Target, a DUF2442 domain-containing protein from Bacteroidales (possibly a single domain of it): MDDILTIKSASYVGDYSIVAEFSNGETRLLDFSELVTSGRCMLKMLADKEYFRHFTLDPFTIDWNNEIGFEPEYLYAMSKPLPKYYADNVKHDMVAEEVHRG

Starting design, a 92-residue minibinder: GTITVNVELPAGKKFSVKAKVKSDDGEKPKVKAKPYLAGEDEDKARFSIRMLVTFKGKTRKFAVTVDAEVDKDGKIKKDVKATAKIPKSAFN

Predicted complex (target, then binder):
Amino acid sequence: MDDILTIKSASYVGDYSIVAEFSNGETRLLDFSELVTSGRCMLKMLADKEYFRHFTLDPFTIDWNNEIGFEPEYLYAMSKPLPKYYADNVKHDMVAEEVHRG
Amino acid sequence: GTITVNVELPAGKKFSVKAKVKSDDGEKPKVKAKPYLAGEDEDKARFSIRMLVTFKGKTRKFAVTVDAEVDKDGKIKKDVKATAKIPKSAFN
């Protein structure tokens, strides 16, 4: 109960993709392309790339405008390993940010 | 002793939750709660309701999972209620 999975950091890397570090120590690629094209009305706002890229982190996971969020376990299950080439480019493009926990 | 958190997904809303918390003795805990999508089907969605509970100056993370019927716009069709009971020892 007390050791629930959370997301520690997240960076937008273009299109519908986010690179996320999970509290289990793994960094994974979150590709939302299929999810946002599925046509679910509650998720339709994510198809707007400006809305999609302007997420923040709350204490548990990635949050879009306090309107849309996914359970970290769900995101982990849909995630992909971070490709070697992509990992190098992501580190180069990432802005150093502090992640505050409440 | 236990802390009881009652949560509700209100009908007519998307990604919205109401939460109430109480203790079986005098000290009052605080709660913040948010629903997160954990699964979906055409007319159903599973939500993980994640809670930050503060008691005696310490904050701990908890979750309860519920299934809800949703309409074509993703709004909750009927109120969904759930209760989490948390031992006070979780805040030692």

The site combined exposed nonpolar target residues (M42, P59, F60, F70) with charged ones (R40, D58, D63, E67, E71, E73). The binder faced it mainly with strands 3 to 5, laying Y36 across target F60 and its neighbours and pairing the L37 backbone with target G69 and E71. All structures and binding effects came from computer models, and none was measured. Below, residues belong to the binder unless marked as the target's.

Design 1, R50→L/F62→M, was a better predicted binder than the start and became the running best. On strand 4, leucine gave up arginine's salt bridges to target E71 and E73 but still lay against target F60, whose ring may suit a nonpolar partner. On strand 5, residue 62 left target M1 and only grazed I4. The two contributions could not be separated.

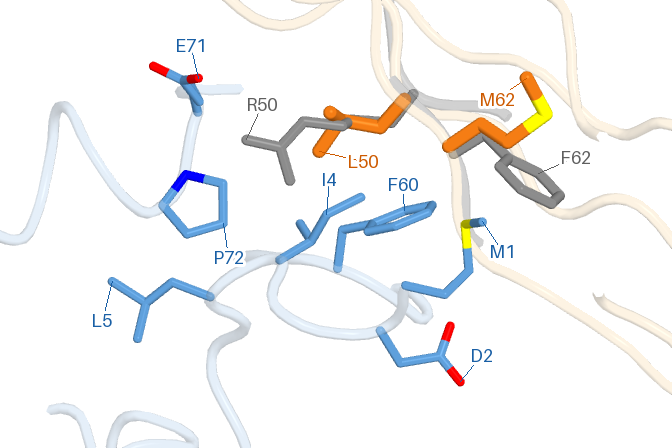
R50→L/F62→M near target M1, I4, F60 and E71, with old side chains gray, new ones orange and target residues blue. Dashes in these pictures mark polar contacts in a single prediction; the text follows the consensus of the predictions, so the two can differ.

With G39→F/E42→D/L50→R/L52→Q, design 2 had much lower predicted affinity than the running best. R50 regained its salt bridges and hydrogen-bonded to the target L5 backbone, while residues 39 and 42 stayed peripheral. Q52 still met target P59 and F60, but replacing both strand 4 leucines with polar residues probably covered that patch less well.

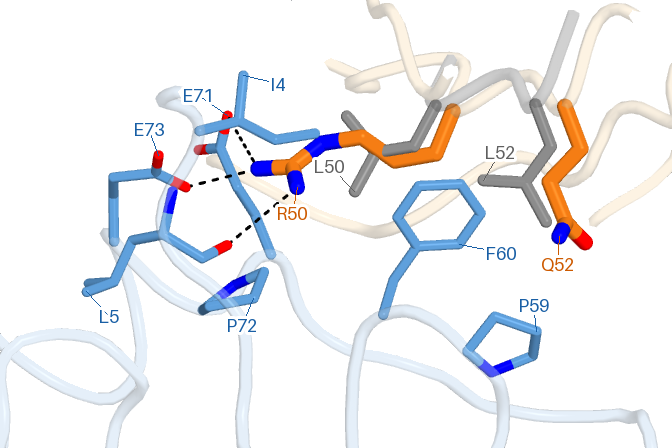
L50→R/L52→Q with target L5, P59, F60, E71 and E73.

The modelled interface deteriorated sharply in design 3, V7→F/E40→P/L50→E/A90→E. Proline on strand 3 touched target L35, R40 and Y74 but lost the salt bridge to R40. E50 brought a negative charge close to target E71 and E73, a likely source of repulsion. Residues 7 and 90 made no lasting contact.

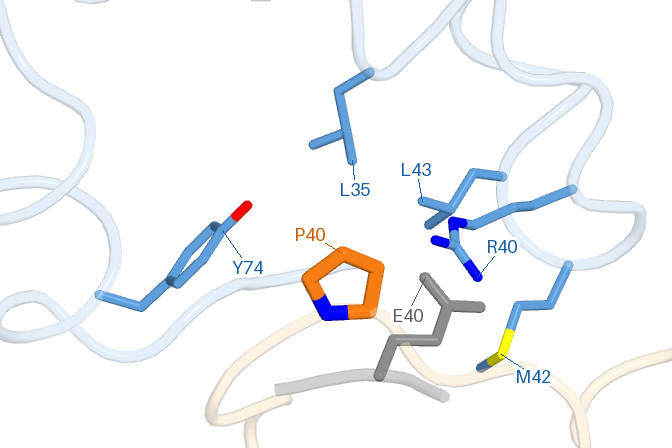
E40→P with target L35, R40 and Y74.

Design 4, D41→L/T65→K/A90→D, left predicted affinity about unchanged and was not kept. Loop residue 41 retained its hydrogen bond to target R40, which used the binder's backbone. K65 on strand 5 gained a salt bridge to target E71 without evident net benefit, and D90 stayed off the interface.

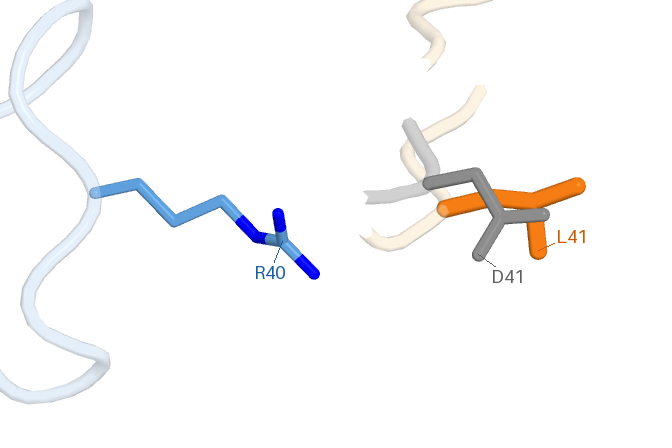
D41→L beside target R40.

E40→A/L50→P made design 5 a far poorer predicted binder. No reliable placement was obtained, so the new contacts were unknown. Alanine could not form E40's salt bridge to target R40, and proline, lacking a backbone NH, may have disrupted strand 4.

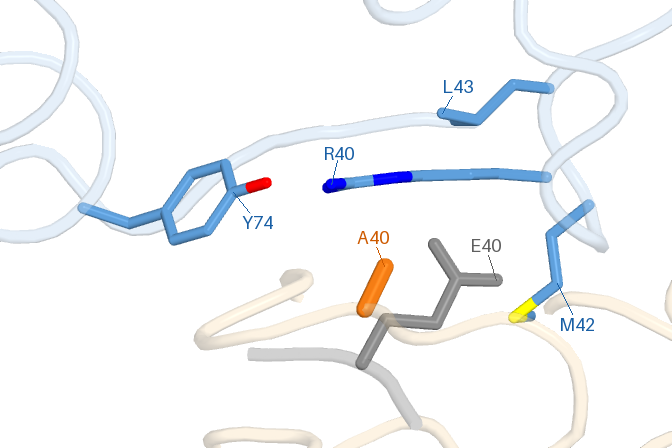
E40→A with target R40, M42 and L43.

Design 6, F15→L/L50→R, was predicted to bind much worse. In its loop, F15 had rested against target M42, E67 and I68, whereas the smaller leucine merely brushed E67. R50 again paired with target E71 and E73, but Y36 lost contact with E71, perhaps because arginine competed for it.

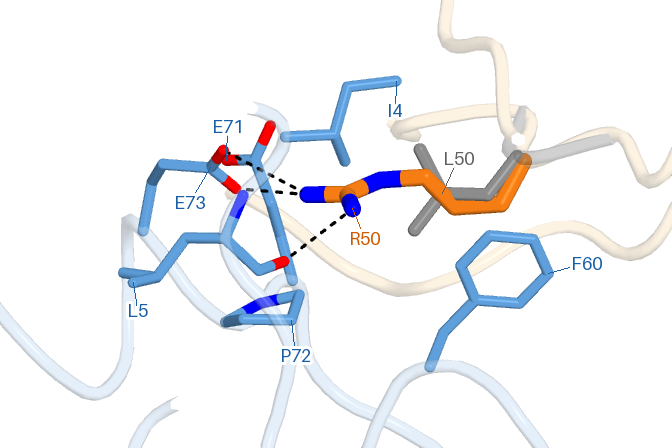
L50→R with target F60, E71, P72 and E73.

In design 7, F15→R/M62→F/A90→D, the modelled interaction got stronger, making this the running best. R15 left target M42 and I68, stayed against E67 and formed a salt bridge to target D63, which K34 relinquished. K72 gained a backbone hydrogen bond with target M42. Residue 62, restored to phenylalanine, remained marginal, and D90 made no steady contact. Arginine's fit to this acidic edge was a plausible, though not isolated, cause.

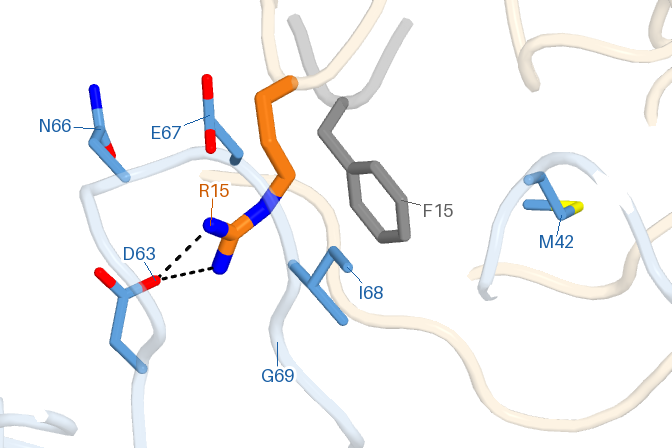
F15→R with target M42, D63, E67 and I68.

Predicted affinity fell steeply for design 8, Y36→T/E40→V/D41→E/A63→Y, which could not be docked with confidence. Y36 had hydrogen-bonded to target D58 and spanned F60, T61 and G69 to E71, a reach threonine could hardly match. Valine also removed the charge facing target R40, and the effects of E41 and the bulky Y63 on strand 5 were unresolved.

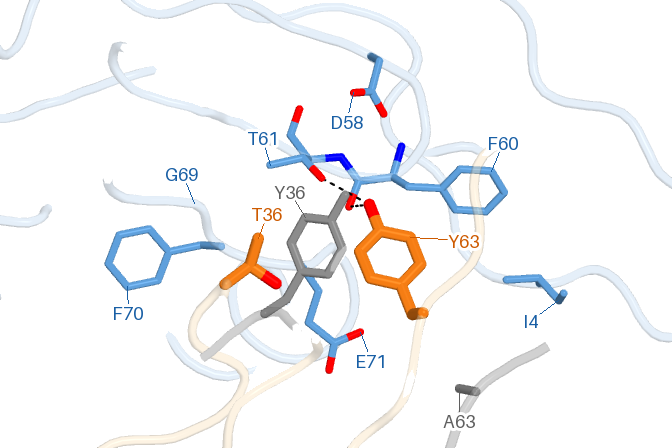
Y36→T/A63→Y with target I4, D58, F60 and E71.

Design 9, K14→I/R15→F/L50→R/L52→E, bound far worse in the prediction. I14 reached target M42 and F15 met E67 and I68, but target D63 passed back to K34, and K72 lost its backbone bond. R50 remade its salt bridges, while E52 nearly withdrew from target P59 and F60, consistent with a carboxylate suiting that nonpolar surface poorly.

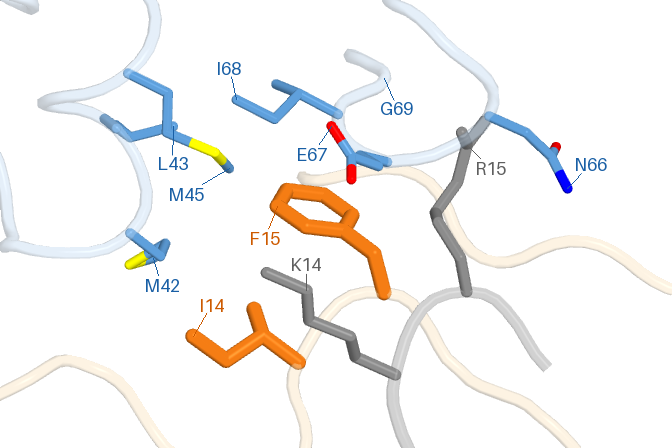
K14→I/R15→F with target M42, E67 and I68.

L37→H/D41→T/L50→E/K61→I greatly weakened the modelled interaction in design 10, leaving no trustworthy arrangement to inspect. L37 had sat against target M42 and F70, where a more polar histidine may fit badly, and E50 risked repulsion from target E71 and E73. The roles of T41 and of removing K61 from beside target F60 were unclear.

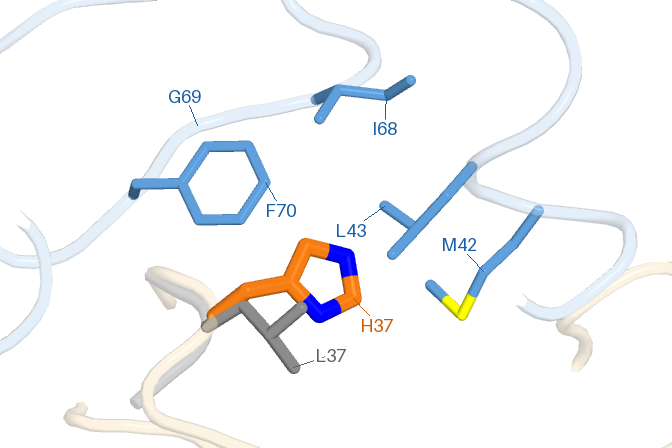
L37→H with target M42, G69 and F70.

Design 11, N6→D/D41→L/S48→A/T65→K, was predicted to bind better and replaced design 7 as the running best. A48 on strand 4 gave up serine's hydrogen bond to target E71 but stayed in contact, K65 formed salt bridges to target E71 and E73, and K61 regained contact with target I4. L41 kept its backbone bond, and D6 lay outside the interface. Because the mutations at 41 and 65 had brought no net gain in design 4, the improvement may have depended on A48, D6 or the changed background.

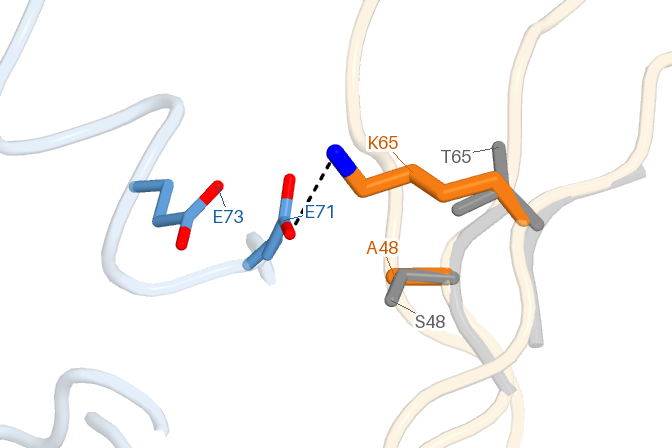
S48→A/T65→K with target E71 and E73.

For design 12, Y36→E/E40→D/F62→Y/D73→E, predicted affinity was much lower. E36 lost tyrosine's contacts with target D58 and F60 and placed a like charge near target D58 and D63. The shorter D40 scarcely reached target R40 and lost the salt bridge. Both losses probably mattered more than the changes at the peripheral residues 62 and 73.

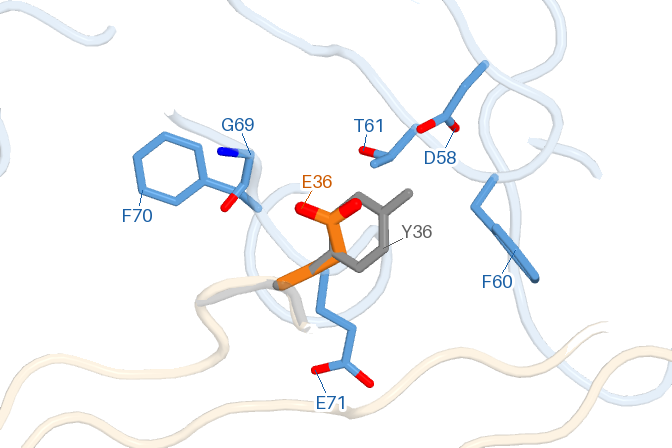
Y36→E with target D58, F60, T61 and E71.

Design 13, E40→Q/L50→I/M51→V/F62→W, gave a far weaker modelled interaction. Neutral Q40 touched target R40 and M42, with a backbone hydrogen bond in place of the salt bridge. I50 added contact with target I4, but residues 51 and 62 drew away. R15 separated from target E67, and L52 and K61 from target P59, suggesting a wider loosening.

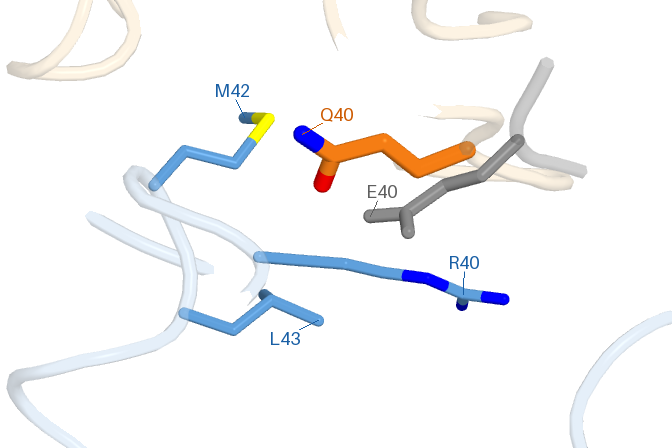
E40→Q with target R40 and M42.

L50→F/R60→S, in design 14, caused a large deterioration of the modelled interface. F50 reached beyond target F60 to I4, E71 and P72, and L41 gained contacts, but Y36, E40 and K61 each lost some. The larger ring may have unsettled the fit, although S60 on strand 5 also gave up contact with target M1.

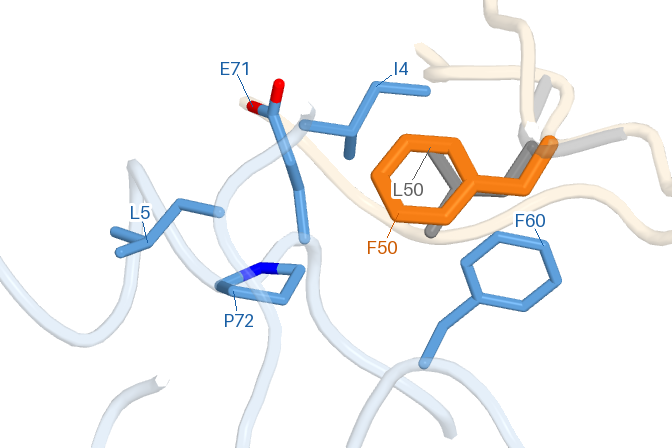
L50→F with target I4, F60, E71 and P72.

Design 15, L50→V/L52→V, was a much poorer predicted binder, and its position on the target was uncertain. Both side chains remained nonpolar, so the shorter, β-branched valines may have failed to cover target P59 and F60 as the leucines had.

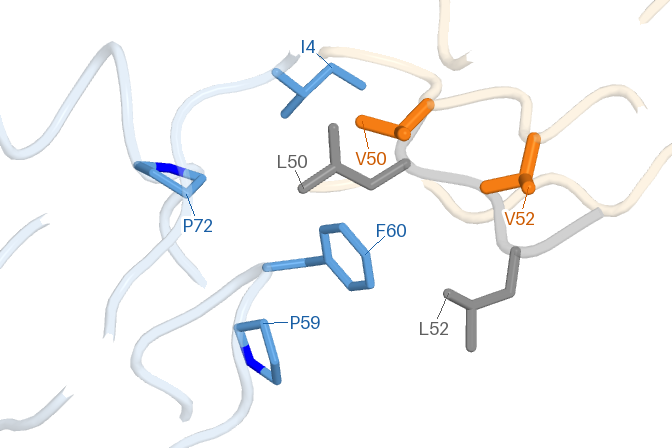
L50→V/L52→V with target P59 and F60.

With R15→L/K81→V, design 16 showed a large drop in predicted affinity. L15 touched target M42 but lost the D63 salt bridge and the E67 contact, and K72's backbone bond disappeared. Residue 81 on strand 6 made no steady contact in either form, which pointed to position 15, although an effect on the fold remained possible.

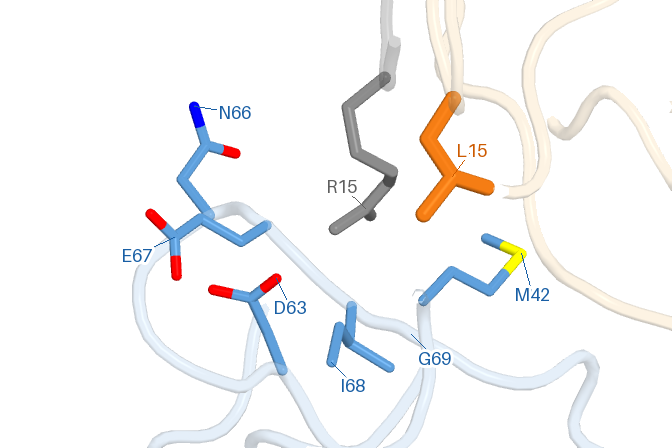
R15→L with target M42, D63 and E67.

Design 17, R15→L/L50→R/L52→Q, was predicted to bind far worse, and the binder shifted on the target. L15 made no stable contact, Q52 lost target P59, and L37 moved from target M42 toward Y74. R50 formed a salt bridge to target E71 while K65 lost its own, suggesting that arginine displaced an interaction already in place.

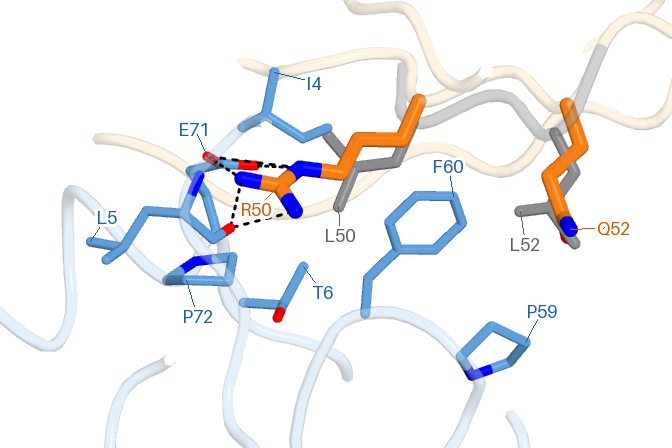
L50→R/L52→Q with target L5, P59, F60 and E71.

Design 11 was the best overall, with a confidently modelled interface and much higher predicted affinity than the start. It carried N6→D/F15→R/D41→L/S48→A/R50→L/T65→K/A90→D.

Final sequence: GTITVDVELPAGKKRSVKAKVKSDDGEKPKVKAKPYLAGELEDKARFAILMLVTFKGKTRKFAVKVDAEVDKDGKIKKDVKATAKIPKSDFN

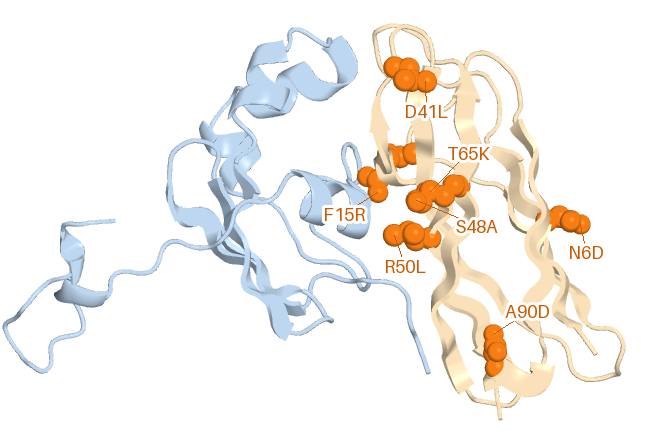
The final complex, with the target pale blue, the binder pale orange and side chains that differ from the start as orange spheres.

The predictions favored a nonpolar centre with complementary charges around it, though mutations were always tested in groups. The centre comprised Y36 across target D58, F60 and G69 to E71, L37 against target M42 and F70 with its backbone paired, and L50 and L52 over target F60 and P59. Around it, the favored arrangement had R15 at target D63, K34 at target D58, E40 at target R40, and K65 at target E71 and E73 alongside a small A48. Position 41 bonded through its backbone and accepted aspartate or leucine.

The models argued against acidic residues at 36, 50 or 52, leucine at 15, and shortening or neutralizing E40. Every design that replaced L50 fared much worse, whether with a charged residue, proline or another hydrophobic side chain. Extra contacts there, even salt bridges, did not bring higher predicted affinity.